The binder covers a surface of UPF0125 protein SALB1_3432, from an unclassified Salinisphaera, made up of strands, their neighbouring loops and an arginine-rich helix. It is a 73-residue minibinder that meets this surface mainly through its first and second helices.

Target sequence: MKQVDVVFALPGRCWRESVRIQAHATAAQVANASGLDAVCRAETGQAPSAYGVYGRKIGGEQVIADGQRLELYRPLTADPRERRRRRAGTDGAAPTA

Starting binder sequence: SNLSEEEEEDVEDLFEIFFDELGIMMKQEVKNQSLEEATQYVRNIIFSHLEGEGYSDAVLERVVERMIAKIKA

All structures and effects on binding described here are computational judgements from a structure prediction model, not measurements. Each variant is made from, and compared with, the running best, initially the starting design.

## Phe18Met

Phe18Met, in the binder's first helix, is predicted to be harmless. Both side chains lie against target Leu76, suggesting that this hydrophobic contact does not require an aromatic ring. With no clear gain, Phe18 stays.

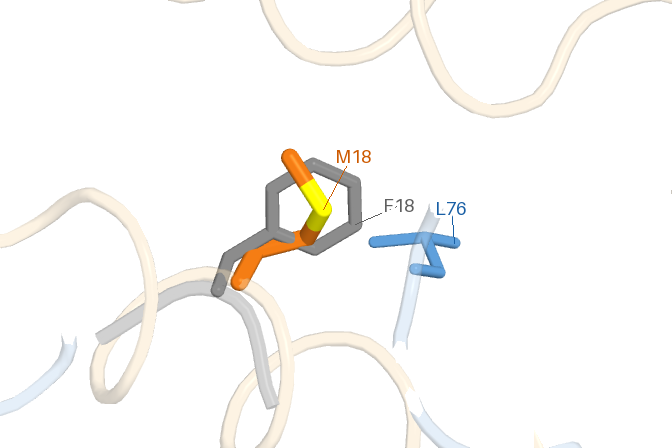
Phe18Met beside target Leu76, with the old side chain in gray, the new one in orange and target residues in blue. Throughout, dashed lines are the polar contacts of just the one model drawn; a bond that most other predictions lack is treated as absent in the text.

## His49Phe

His49Phe, in the second helix, gives a poorer predicted binder. Phenylalanine touches the same target residues as histidine: Lys57, Tyr73 and Leu76. The contacts do not explain the decline, though the smaller, more polar ring may suit this site better.

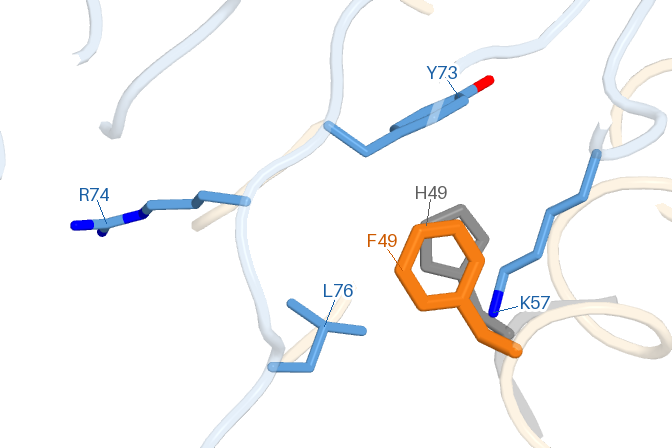
His49Phe with target Lys57, Tyr73, Arg74 and Leu76.

## Glu21Ala

Predicted affinity falls with Glu21Ala. In the first helix, glutamate forms a salt bridge with target Arg74 and rests on Leu76, whereas alanine only grazes the surface. Binder Glu9 and Asp13 also lose their salt bridges to target Arg84, so the cost may not be entirely local.

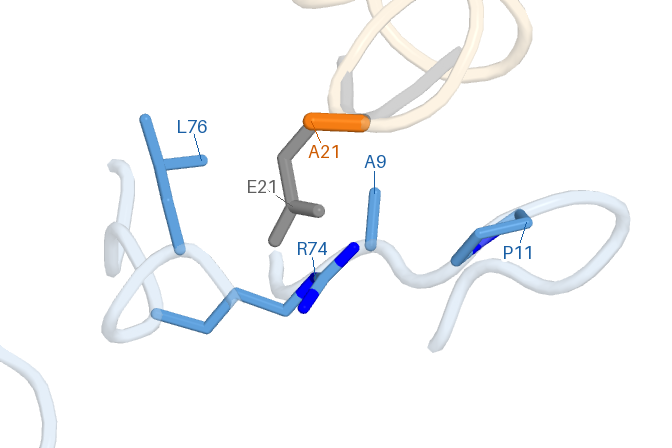
Glu21Ala with target Ala9, Pro11, Arg74 and Leu76.

## Glu21Gln

Glu21Gln leaves predicted affinity about unchanged. The neutral amide gives up the salt bridge to target Arg74 but retains the Leu76 contact, and hydrogen-bonds to the Thr77 side chain and the backbone of Pro75 and Thr77. These bonds plausibly compensate for the lost charge pair. Glu21 remains for now.

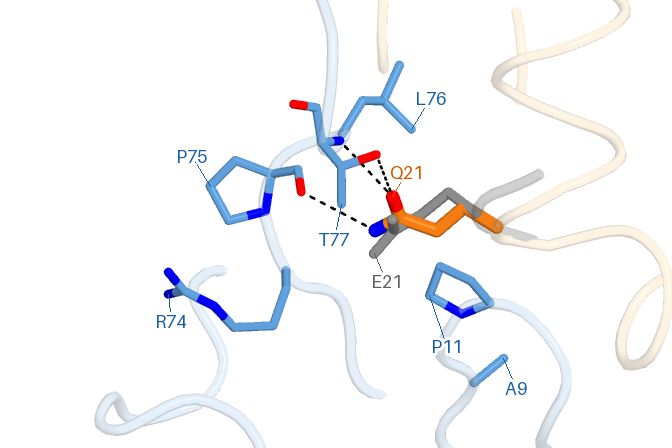
Glu21Gln with target Arg74, Pro75, Leu76 and Thr77.

## Glu21Pro

With Glu21Pro the design is less likely to bind, by the model. Proline loses the interactions with target Arg74 and Leu76 and makes only glancing contacts in return. It also lacks a backbone NH, so it may strain the binder's helix.

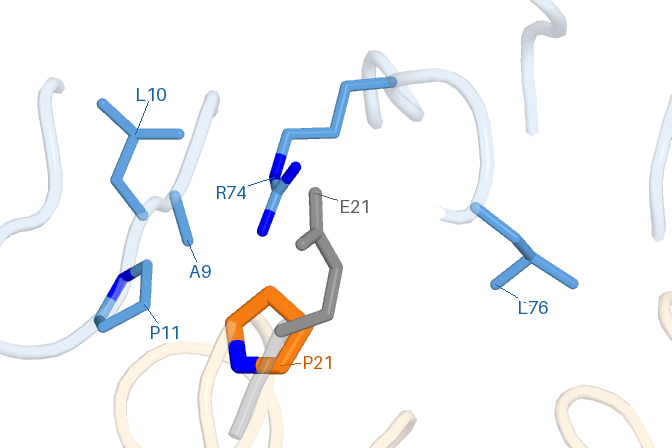
Glu21Pro with target Ala9, Leu10, Pro11, Arg74 and Leu76.

## Leu22Tyr

Leu22Tyr, in the first helix, is predicted to be harmful. Tyrosine preserves leucine's contact with target Tyr73 and adds a hydrogen bond to the backbone of Arg74. The contacts alone do not account for the result; the larger ring may be awkward to accommodate.

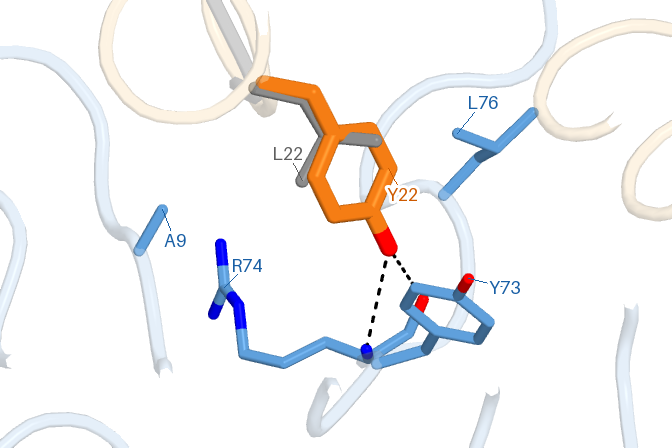
Leu22Tyr with target Ala9, Tyr73, Arg74 and Leu76.

## Glu21Ser

Glu21Ser gives a better predicted binder and becomes the running best. Serine gives up the salt bridge to target Arg74, stays against Leu76 and hydrogen-bonds to both the backbone and side chain of Thr77. Glutamine reaches Thr77 too without a net gain, so serine's shortness probably matters, perhaps by letting the helix sit closer. Further along, binder Glu9 and Asp10 gain salt bridges to target Arg87, while Glu9 and Asp13 lose theirs to Arg84.

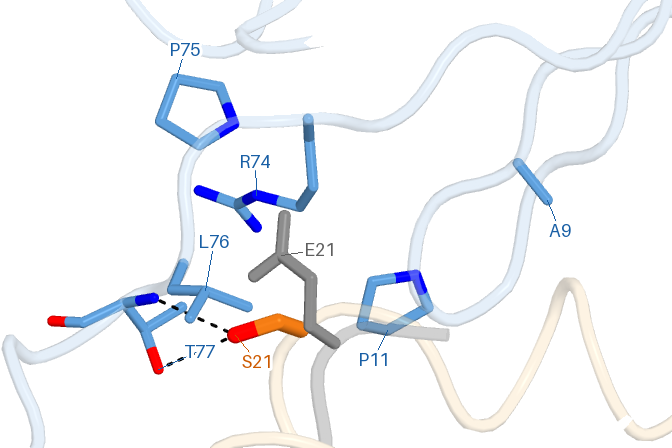
Glu21Ser with target Arg74, Pro75, Leu76 and Thr77.

## Leu14Phe

Predicted affinity drops with Leu14Phe. Leucine, in the first helix, sits against target Pro80, while phenylalanine meets Ala78 instead. Binder Ile17 loses contact with target Pro80 and Arg83, and binder Asp10 loses its salt bridge to Arg87. The ring appears to disturb the fit against the target's helix.

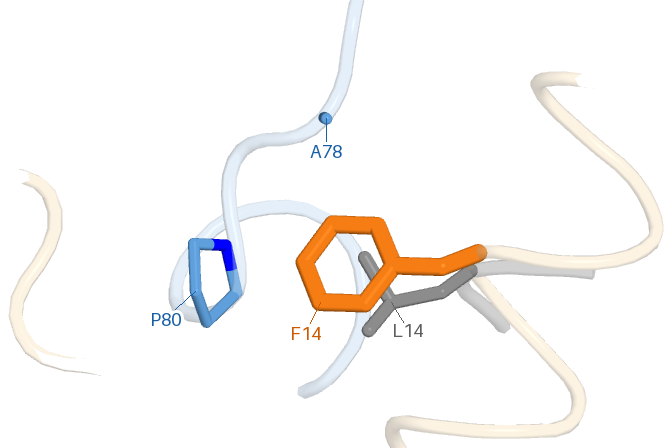
Leu14Phe with target Ala78 and Pro80.

## Gln40Phe

Gln40Phe, in the second helix, makes the design a poorer predicted binder. Glutamine scarcely reaches target Tyr54, whereas phenylalanine lies against it. The added contact does not explain the loss, although a hydrophobic ring may be ill suited to what seems to be the rim of the interface.

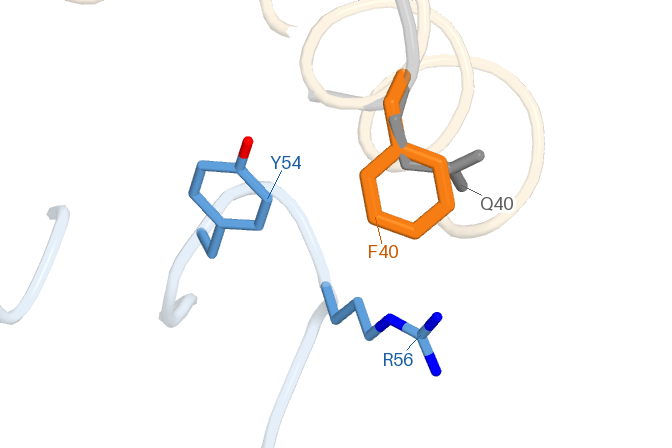
Gln40Phe with target Tyr54 and Arg56.

## Ser21Val

Predicted affinity falls sharply with Ser21Val. Valine loses the hydrogen bonds to target Thr77 and the contact with Leu76, merely brushing Ala9, Leu10 and Pro11. Salt bridges from binder Glu9 to target Arg87 and from binder Glu16 to target Arg83 also disappear. A branched, nonpolar group seems unable to stand in for the hydroxyl.

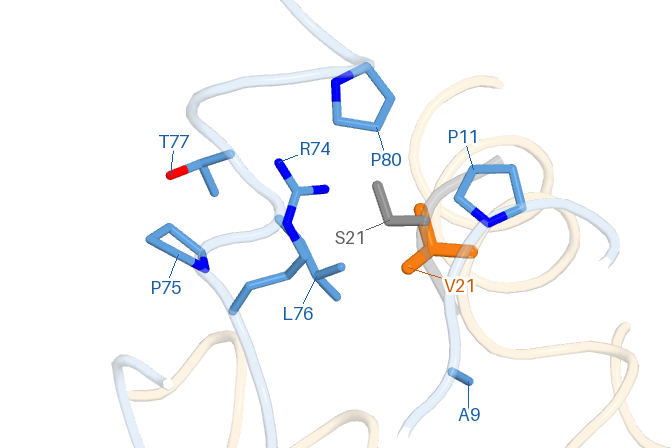
Ser21Val with target Ala9, Pro11, Leu76 and Thr77.

## Ile24Val

Ile24Val, in the first helix, is predicted to be neutral and is not kept. Valine maintains isoleucine's contacts with target Leu10 and Pro11 and also touches Ala9. Isoleucine's extra carbon appears dispensable.

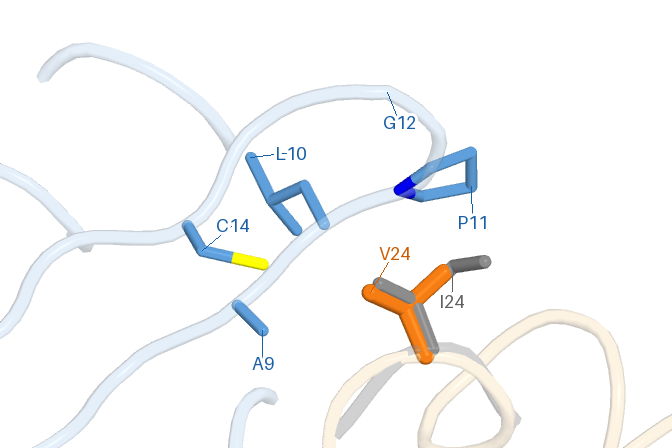
Ile24Val with target Ala9, Leu10, Pro11, Gly12 and Cys14.

## Ile24Ala

Ile24Ala is predicted to be helpful and joins Ser21 in the running best. Alanine still reaches target Leu10 and Pro11. Binder Asp20 now touches and hydrogen-bonds to target Thr77, and binder Met25 trades target Tyr73 for Ala9. Since valine brings no gain, the benefit may come from removing the branch next to the backbone, which could ease the fit and favor the helix.

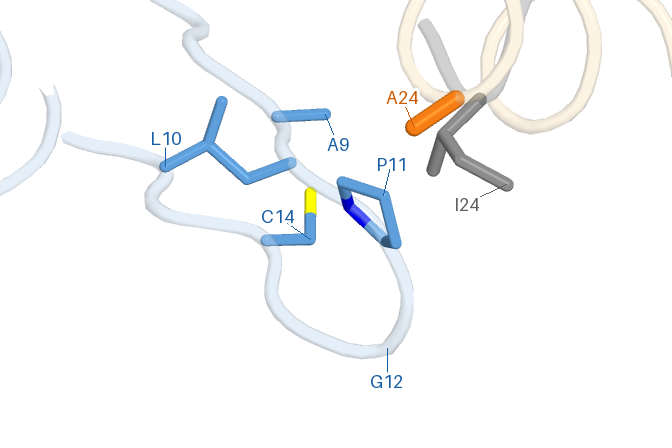
Ile24Ala with target Ala9, Leu10, Pro11, Gly12 and Cys14.

## Gln28Leu

Gln28Leu makes little difference to predicted affinity, and Gln28 stays. Either side chain lies against target Cys14 from the first helix. Nearby contacts reshuffle, including loss of the salt bridge between binder Glu29 and target Arg16, and the added hydrophobicity brings no evident advantage.

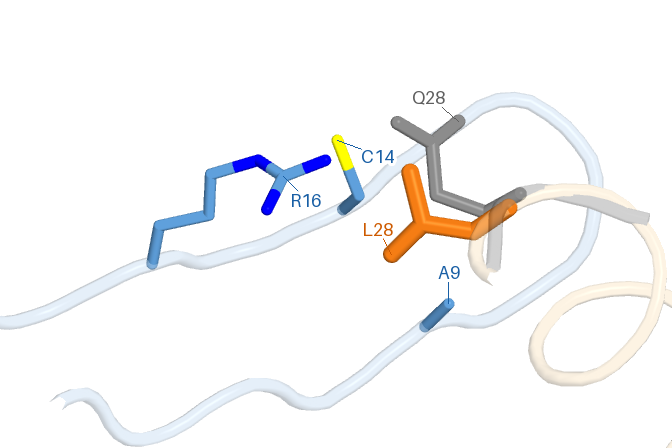
Gln28Leu with target Ala9, Cys14 and Arg16.

## Ser21Glu

Ser21Glu, which restores the starting residue alongside Ala24, is much less likely to bind, by the model. The salt bridge to target Arg74 returns, but serine's contacts with Leu76 and Thr77 are lost. Binder Asp20 also parts from target Thr77, and binder Ala24 from target Leu10. This suggests that the close fit around Ala24 depends on the residue at position 21.

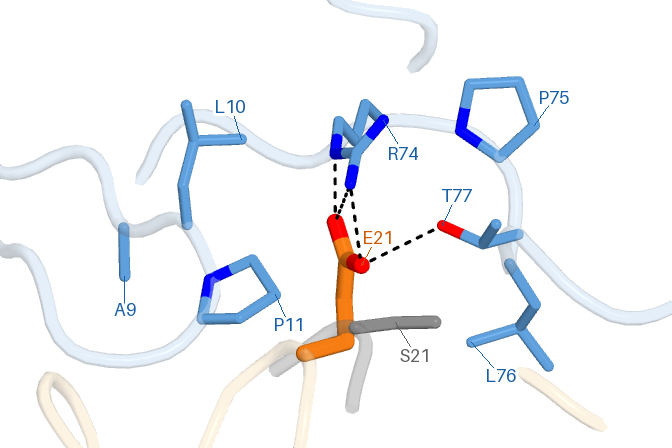
Ser21Glu with target Leu10, Arg74, Leu76 and Thr77.

## Gln40Arg

Gln40Arg is predicted to be harmless but offers no clear gain, so it is not adopted. Arginine hydrogen-bonds to target Tyr54, which glutamine hardly touches, while binder Asp20 loses its packing against target Thr77. Taken with the phenylalanine variant, this suggests that position 40 tolerates polar side chains but gains little from reaching Tyr54.

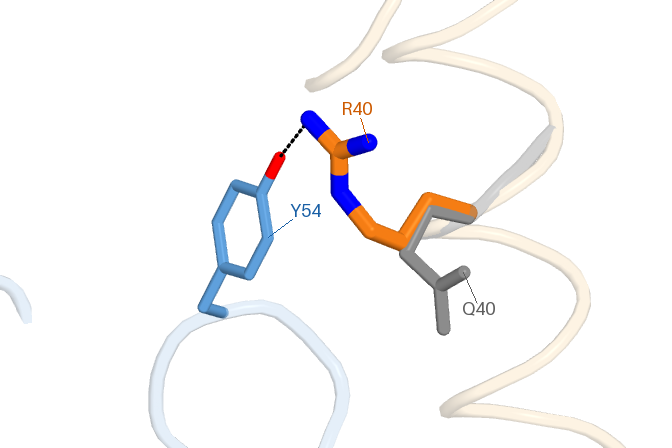
Gln40Arg with target Tyr54.

## Asp20Lys

Predicted affinity holds roughly steady with Asp20Lys, in the first helix. Lysine remains against target Thr77 but lacks aspartate's hydrogen bond to it. Neither that bond nor the negative charge appears essential, and Asp20 is retained.

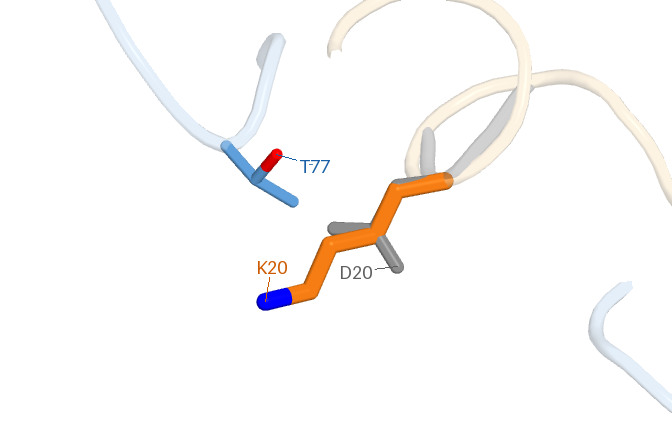
Asp20Lys with target Thr77.

## Final design

The best design overall is Glu21Ser+Ile24Ala. It is a far better predicted binder than the starting design, and its interface is modelled with confidence.

Final binder sequence: SNLSEEEEEDVEDLFEIFFDSLGAMMKQEVKNQSLEEATQYVRNIIFSHLEGEGYSDAVLERVVERMIAKIKA

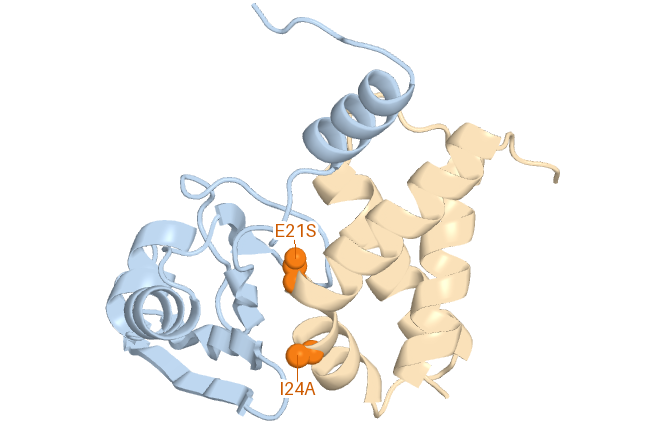
The final complex, with the target in pale blue, the binder in pale orange and the side chains from Glu21Ser+Ile24Ala as orange spheres.

## What the predictions favor

The predictions favor small side chains where the binder's first helix meets the target's loops. Position 21 does best with serine, whose hydroxyl engages target Thr77 beside Leu76. Glutamate and glutamine do less well, and alanine, proline and valine are best avoided. Position 24 does best with alanine against target Leu10 and Pro11.

Hydrophobic binder residues flank this pair: Leu14 and Ile17 meet target Pro80, Phe18 meets Leu76, Leu22 meets Tyr73, and Met25 covers Val7 to Ala9. Methionine also serves at position 18. Acidic binder residues Glu6, Glu9, Asp10, Asp13 and Glu16 pair with the target patch of Arg83, Arg84 and Arg87. The second helix holds the target's Tyr54 to Lys57 loop, largely through hydrogen bonds to its backbone, with binder His49 against target Lys57 and Tyr73. Of these acidic and second-helix interface residues, only His49 is tested by mutation.

Binder positions 20 and 28 tolerate the changes tried, and position 40 accepts glutamine or arginine. The predictions disfavor new aromatic rings at positions 14, 22 and 40, and phenylalanine in place of His49. On this surface, an added contact alone does not ensure higher predicted affinity.